# Mutating a minibinder against diphthamide biosynthesis protein 4

The binder covers a mostly helical surface of diphthamide biosynthesis protein 4 from *Gibberella zeae*. Leucines and histidines form the middle of this patch, with basic side chains on one flank and a proline and an aspartate on the other.

Target sequence: MTSSQSISSSADTATHYQVLNITSALLDTQHDSTPLIKRAYHRALLRNHPDKVANSDPSSVFFTVDQITTALNVLSSPSARVAYDAALRVSRPTGAAGRDGSFQTGVENVDLDDLAFDEDQECWYRPCRCGNEHSYEFREADLEEVSEEGELVVGCLDCSLWLRVHFAVLDENEDDVQPSSTTSKDKI

Starting binder, 63 residues: SMLRRMLEAMTLAQVERLLDYLFPMIHEYIRREGGGPPSEAFRRLIRILETVDAAYVEKEAAQ

Structure prediction before any mutation:
Amino acid sequence: MTSSQSISSSADTATHYQVLNITSALLDTQHDSTPLIKRAYHRALLRNHPDKVANSDPSSVFFTVDQITTALNVLSSPSARVAYDAALRVSRPTGAAGRDGSFQTGVENVDLDDLAFDEDQECWYRPCRCGNEHSYEFREADLEEVSEEGELVVGCLDCSLWLRVHFAVLDENEDDVQPSSTTSKDKI
Amino acid sequence: SMLRRMLEAMTLAQVERLLDYLFPMIHEYIRREGGGPPSEAFRRLIRILETVDAAYVEKEAAQ
Repeated sequence: MTSSQSISSSADTATHYQVLNITSALLDTQHDSTPLIKRAYHRALLRNHPDKVANSDPSSVFFTVDQITTALNVLSSPSARVAYDAALRVSRPTGAAGRDGSFQTGVENVDLDDLAFDEDQECWYRPCRCGNEHSYEFREADLEEVSEEGELVVGCLDCSLWLRVHFAVLDENEDDVQPSSTTSKDKI
Repeated sequence: SMLRRMLEAMTLAQVERLLDYLFPMIHEYIRREGGGPPSEAFRRLIRILETVDAAYVEKEAAQ
């Protein structure tokens, strides 16, 4: 009955950040993240080698060498990391604890109009209270995918918190009709 | 121990190079052995690596 603990905590659903035991925020503080990621990779190997697994209690979570190597490769490549982060922010909403109000909900509601917009990258963004300065990020295409609902849910890269973004849904197909003034032809 | 005294005299960069030299051996062991019981040589390598990594962390925190 611990599924509410977050699927991201289990070995099969852990993020690359969790596999290496580092945060996106920490990587963002580095001029060159390569040494940090290399050290994290080395420590992950030491934490997860077969002798450690055999000597630990059965409830301990361990990662495979394949998971550790994949995390290294993705997080070391700037283009792969950008794609991974974008997918991670949106791929976790589907069981989102934000829908499950019976436990601890980690969902914050905001209006799109209150979020900062980066004109150069054409994205909205907002810091998470966990300390990640660019944790929430999304683009107009993300809004278009949920345009019928008028709300978008995005997840923090480093923690279990969610942001629910409310925005107005407009139908522009009908605005070519002149306002009532014309209907007006009779206004009569 | 003798290893720890040697590590105290080394710079952070020297310890880092030592880790870079030793860690491929762990990666290759895990890939090659695949799930067999760990050998005594592997256990010694792990103890050495844990000691060297602890020294790295101490030196990194001190700078």

The binder's second and third helices, and the loop between them, meet the target from Lys38 to Asp51 and at Val65. All structures and effects described here come from computational prediction, and none is measured. Each trial modifies the best design so far, initially the starting binder, and mutations are carried forward only where stated.

## Trial 1: Arg43Tyr and Asp53Gln

Two charges on helix 3 are removed. Binder Arg43 forms a salt bridge with target Asp51, while binder Asp53 pairs with the target's own Arg43 and touches its Leu46. In this variant, the predicted interaction is greatly weakened. No reliable binding pose emerges. Lost charge pairing may contribute, but the two mutations cannot be judged separately.

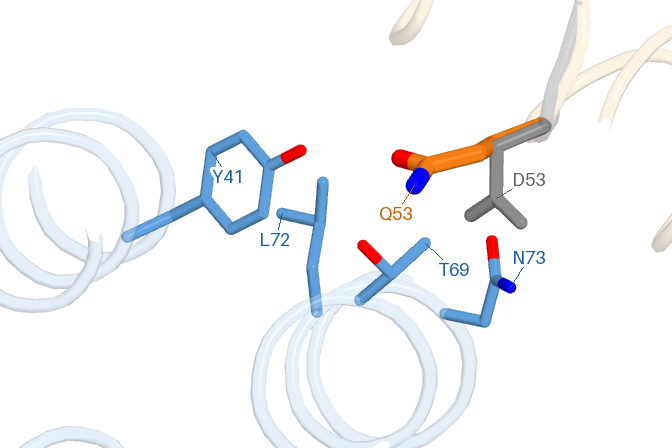
Asp53Gln near target Tyr41, Thr69, Leu72 and Asn73, with the old binder laid onto the new pose, the old side chain gray, the new one orange and target residues blue. Dashes in these pictures mark polar contacts in a single prediction; the text counts only contacts that most of the models share.

## Trial 2: Asp20Pro and Pro38His

Binder Asp20, in helix 2, pairs with target Lys38, and Pro38, in the binder's loop, rests against target Asp51. Relative to the best design so far, these mutations make a far poorer predicted binder. Its placement is uncertain. Proline removes a charge and cannot donate a backbone hydrogen bond, so it plausibly disturbs the helix, although the loop mutation may also matter.

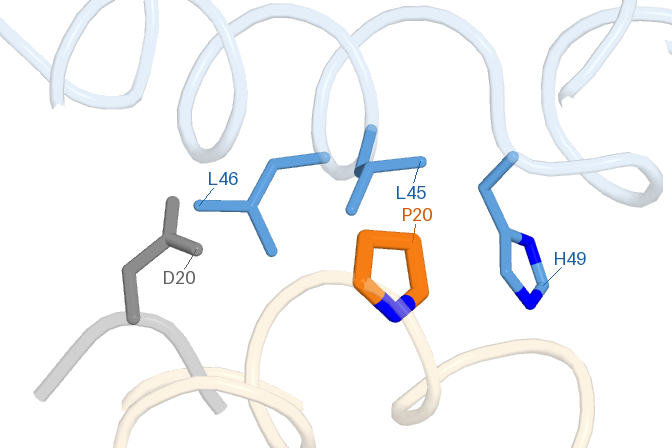
Asp20Pro with target Leu45, Leu46 and His49, the old binder superimposed on the new pose.

## Trial 3: His27Trp

Binder His27, in helix 2, hydrogen-bonds to target Tyr41. Predicted affinity for the His27Trp variant goes down. The model is too uncertain to assign new contacts, but the larger indole ring may be unable to reproduce histidine's hydrogen bond in the space available.

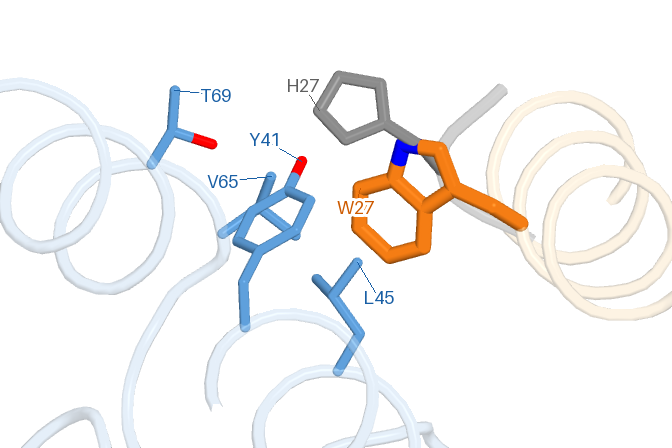
His27Trp with target Tyr41, Leu45, Val65 and Thr69.

## Trial 4: Leu19Trp, Phe23His and Ile46Asn

On helix 2, Leu19 grazes target His42, and Phe23 lies against target His42, Leu45 and Leu46. On helix 3, Ile46 contacts target His49. The mutations yield a binder expected to grip the target far less firmly. It has no dependable pose. Making two central hydrophobic residues polar probably costs packing, though the added bulk at position 19 could share the blame.

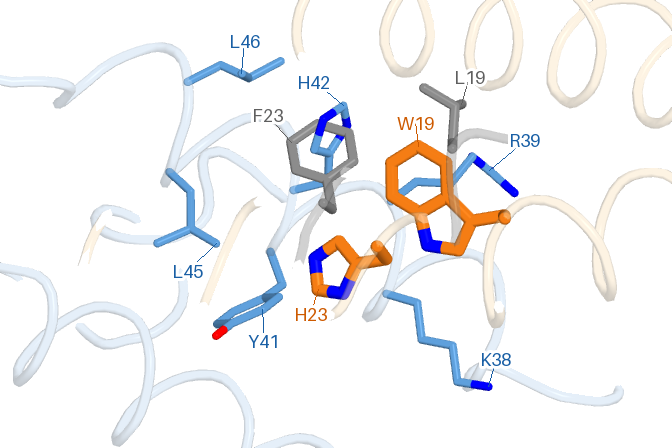
Phe23His and Leu19Trp with target Lys38, Arg39, Tyr41, His42, Leu45 and Leu46.

## Trial 5: Glu16Asp

Binder Glu16, in helix 2, forms a salt bridge with target Lys38. Following Glu16Asp, the modelled complex is less stable. Its geometry is unresolved. Aspartate keeps the charge but is one methylene shorter, so reach may be limiting in this particular background.

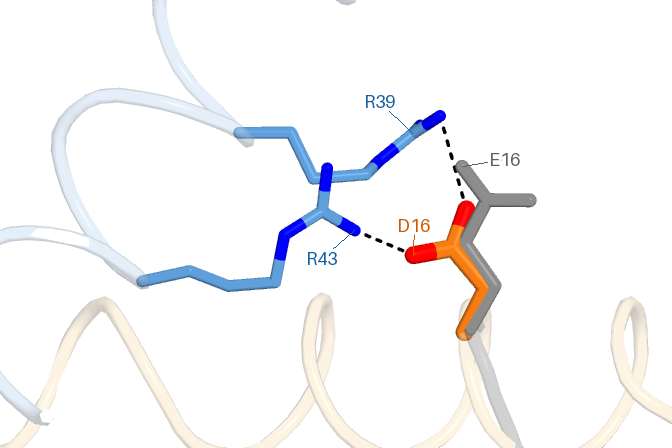
Glu16Asp with target Arg39 and Arg43, the old binder superimposed on the new pose.

## Trial 6: Ile30Met

Binder Ile30, in helix 2, sits against target Pro50 and Val65. Predicted affinity shows a large improvement over the best design so far, and Ile30Met is carried forward.

Met30 keeps target Val65 and now reaches Leu45, Asn48 and His49. Its longer, flexible, unbranched side chain probably follows this surface more closely than isoleucine can. Binder Tyr29 and Leu49 also gain contacts with target Pro50 and Leu46, respectively, although binder Arg43 loses its salt bridge.

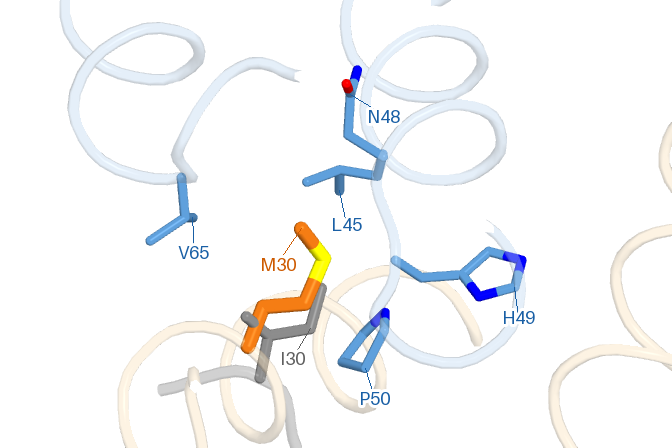
Ile30Met with target Leu45, Asn48, His49, Pro50 and Val65.

## Trial 7: Leu19His and Glu60Gln

Binder Leu19 only brushes target His42, as does Glu60, in helix 3, target Arg39. In this variant, the computed interaction is weakened. His19 packs against His42, while Gln60 stays peripheral. Elsewhere, binder Glu16 loses its salt bridge and binder Arg43 regains its own. These mixed changes do not clearly explain the decline.

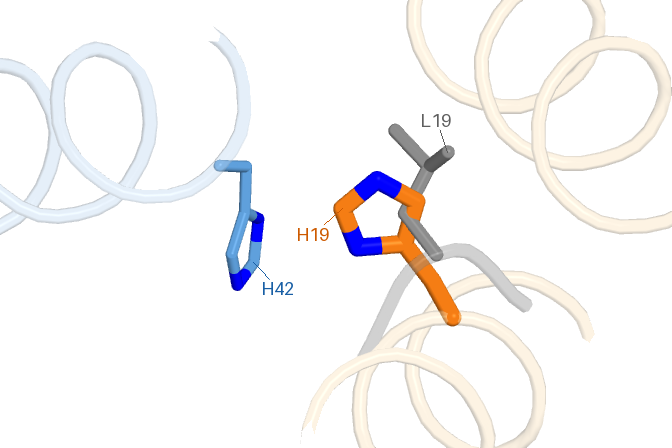
Leu19His with target His42.

## Trial 8: Glu16Asp, Phe42Asn and Ile46Tyr

Binder Glu16 pairs with target Lys38. On helix 3, Phe42 covers target His49 and Pro50, and Ile46 also touches His49. Relative to the best design so far, the combination makes a better predicted binder, and all three mutations are carried forward.

Asp16 keeps the salt bridge, and Asn42 hydrogen-bonds to target His49. Tyr46 lies across target Leu46, His49 and Asp51 and hydrogen-bonds to the Leu46 backbone. This broader coverage may help, but no single mutation can be credited. Glu16Asp, unfavorable in trial 5, is either tolerated in this setting or outweighed by its companions.

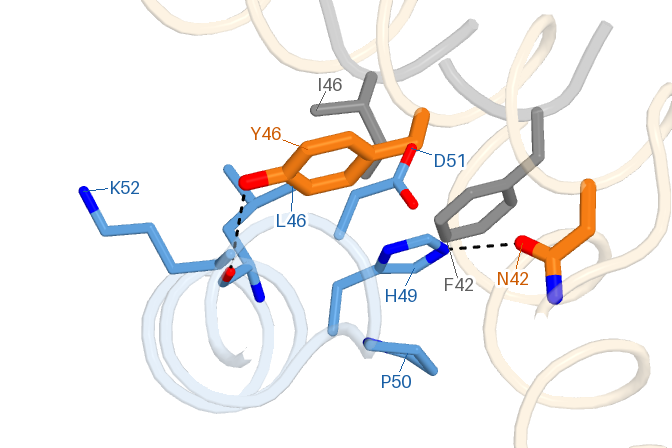
Ile46Tyr and Phe42Asn with target Leu46, His49, Pro50, Asp51 and Lys52.

## Trial 9: Arg43Asn

Binder Arg43 packs against target Asp51 and pairs with its charge. Predicted affinity for the Arg43Asn variant stays about the same. Asn43 still touches Asp51, and binder Arg47 takes over the salt bridge. A second arginine one helical turn away apparently makes the first dispensable.

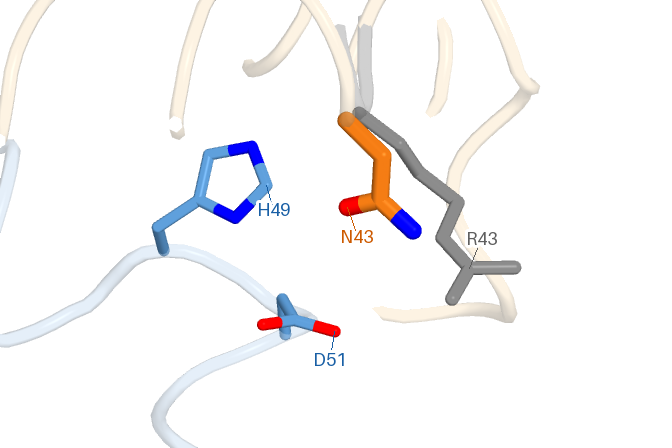
Arg43Asn with target His49 and Asp51.

## Trial 10: Phe23Tyr and Tyr56Gln

Binder Phe23 contacts target His42, Leu45 and Leu46, while Tyr56, in helix 3, leans on target Arg39. The mutations yield a binder predicted to grip about as firmly as the best design so far.

Tyr23 retains target His42 and Leu46 but loses Leu45. Target Arg39 gains a hydrogen bond with Gln56 and switches its salt bridge from binder Asp53 to Glu60. The retained aromatic ring and exchanged polar partners may leave gains and losses in balance.

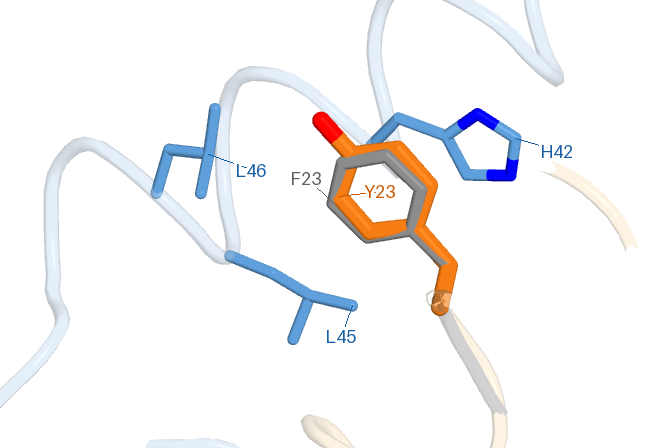
Phe23Tyr with target His42, Leu45 and Leu46.

## Trial 11: Ile26Leu and Tyr46Ile

Binder Ile26, in helix 2, touches target His49. Binder Tyr46 spans target Leu46, His49 and Asp51 and hydrogen-bonds to the target backbone. Following both mutations, the modelled complex is slightly less stable.

Leu26 shifts to target Leu45 and Leu46, Ile46 reaches only His49, and binder Asn42 loses its hydrogen bond. Reduced coverage at position 46 is a plausible cause, though the trial does not isolate it.

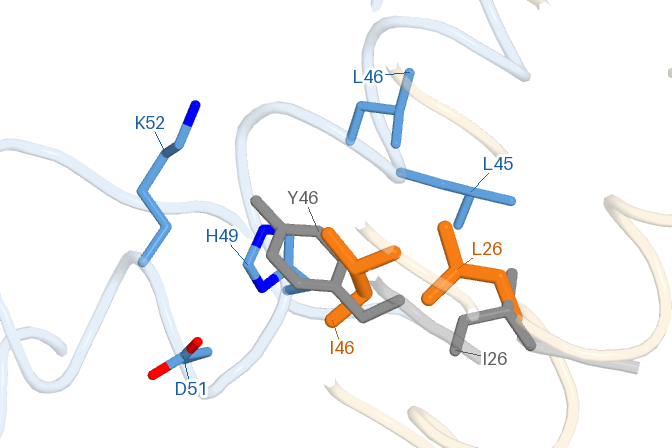
Tyr46Ile and Ile26Leu with target Leu45, Leu46, His49, Asp51 and Lys52.

## Trial 12: Gly36Tyr

Gly36, in the binder's loop, makes only glancing contact with target Pro50. Predicted affinity shows essentially no departure from the best design so far. Tyr36 finds no consistent partner on the target, which probably explains why the added ring brings no benefit.

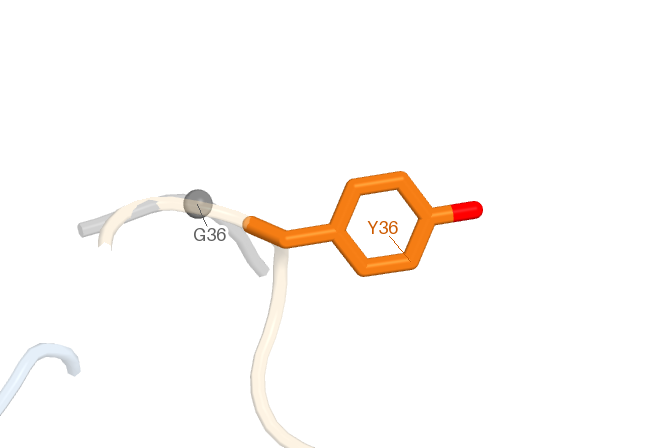
Gly36Tyr, with no target residue close enough to be drawn.

## Trial 13: Tyr46Phe and Tyr56Glu

Binder Tyr46 combines ring packing with a hydrogen bond to the backbone of target Leu46, and binder Tyr56 rests on target Arg39. In this variant, the predicted interaction is roughly preserved.

Phe46 covers target Leu46, His49, Asp51 and Lys52, suggesting that the ring matters more than the hydroxyl. Compensation is also possible: binder Glu56 and Glu50 form salt bridges with target Arg39 and Lys52, respectively, while binder Asp16 loses its bridge.

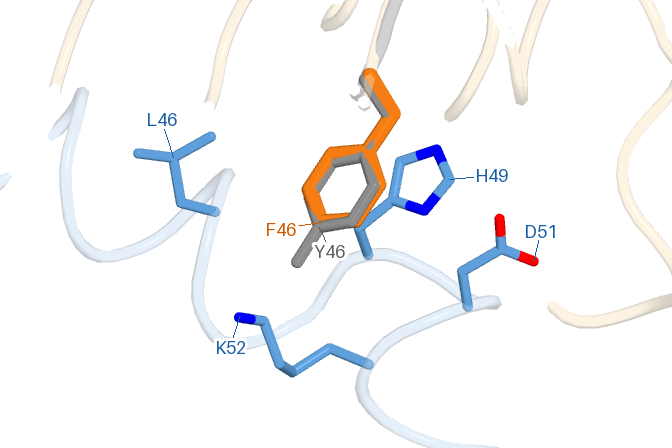
Tyr46Phe with target Leu46, His49, Asp51 and Lys52.

## Trial 14: Ile26Leu and Asp53Glu

Binder Ile26 contacts target His49, while binder Asp53 now pairs with target Arg39 and touches Leu46. Relative to the best design so far, the pair makes a slightly better predicted binder, and both mutations are carried forward.

Both residues keep their partners, and binder Tyr46 loses its hydrogen bond to the target backbone, so the contacts do not explain the gain. A subtle change in fit at either position could be responsible.

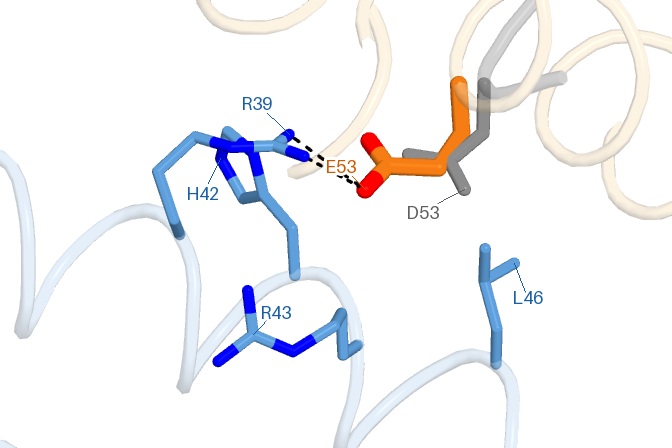
Asp53Glu with target Arg39, His42, Arg43 and Leu46.

## The resulting design

The best design overall comes from trial 14 and carries Glu16Asp, Ile26Leu, Ile30Met, Phe42Asn, Ile46Tyr and Asp53Glu. It is predicted to bind far better than the starting binder, and its interface is modelled with confidence.

Final sequence: SMLRRMLEAMTLAQVDRLLDYLFPMLHEYMRREGGGPPSEANRRLYRILETVEAAYVEKEAAQ

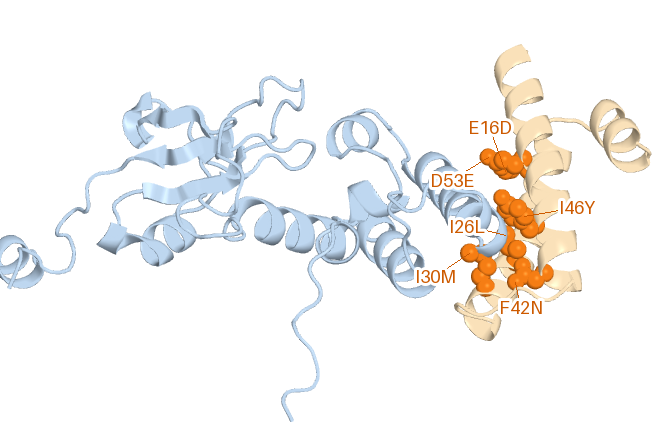
The whole final complex, with the target pale blue, the binder pale orange and side chains that differ from the start as orange spheres.

## What this target wants from a binder

The predictions favor hydrophobic coverage of target Leu45, Leu46, His49 and Val65. The clearest evidence supports methionine at binder position 30. Combined mutations also point to aromatic rings at 23 and 46, with leucine or isoleucine at 26.

Around this core, the favored design uses binder His27 and Asn42 to hydrogen-bond to target Tyr41 and His49, respectively. Acidic residues at binder positions 16 and 20 meet target Lys38, and another at 53 meets target Arg39. Binder Pro38 rests on target His49 and Pro50, while binder positions 36, 43 and 56 appear more permissive.

The predictions argue against tryptophan at binder position 27. Less directly, because these mutations come in combinations, they discourage proline within helix 2, smaller polar residues at 23 and 46, and loss of the charge at 53. Even a conservative mutation such as Glu16Asp needs to be judged in the sequence that will carry it.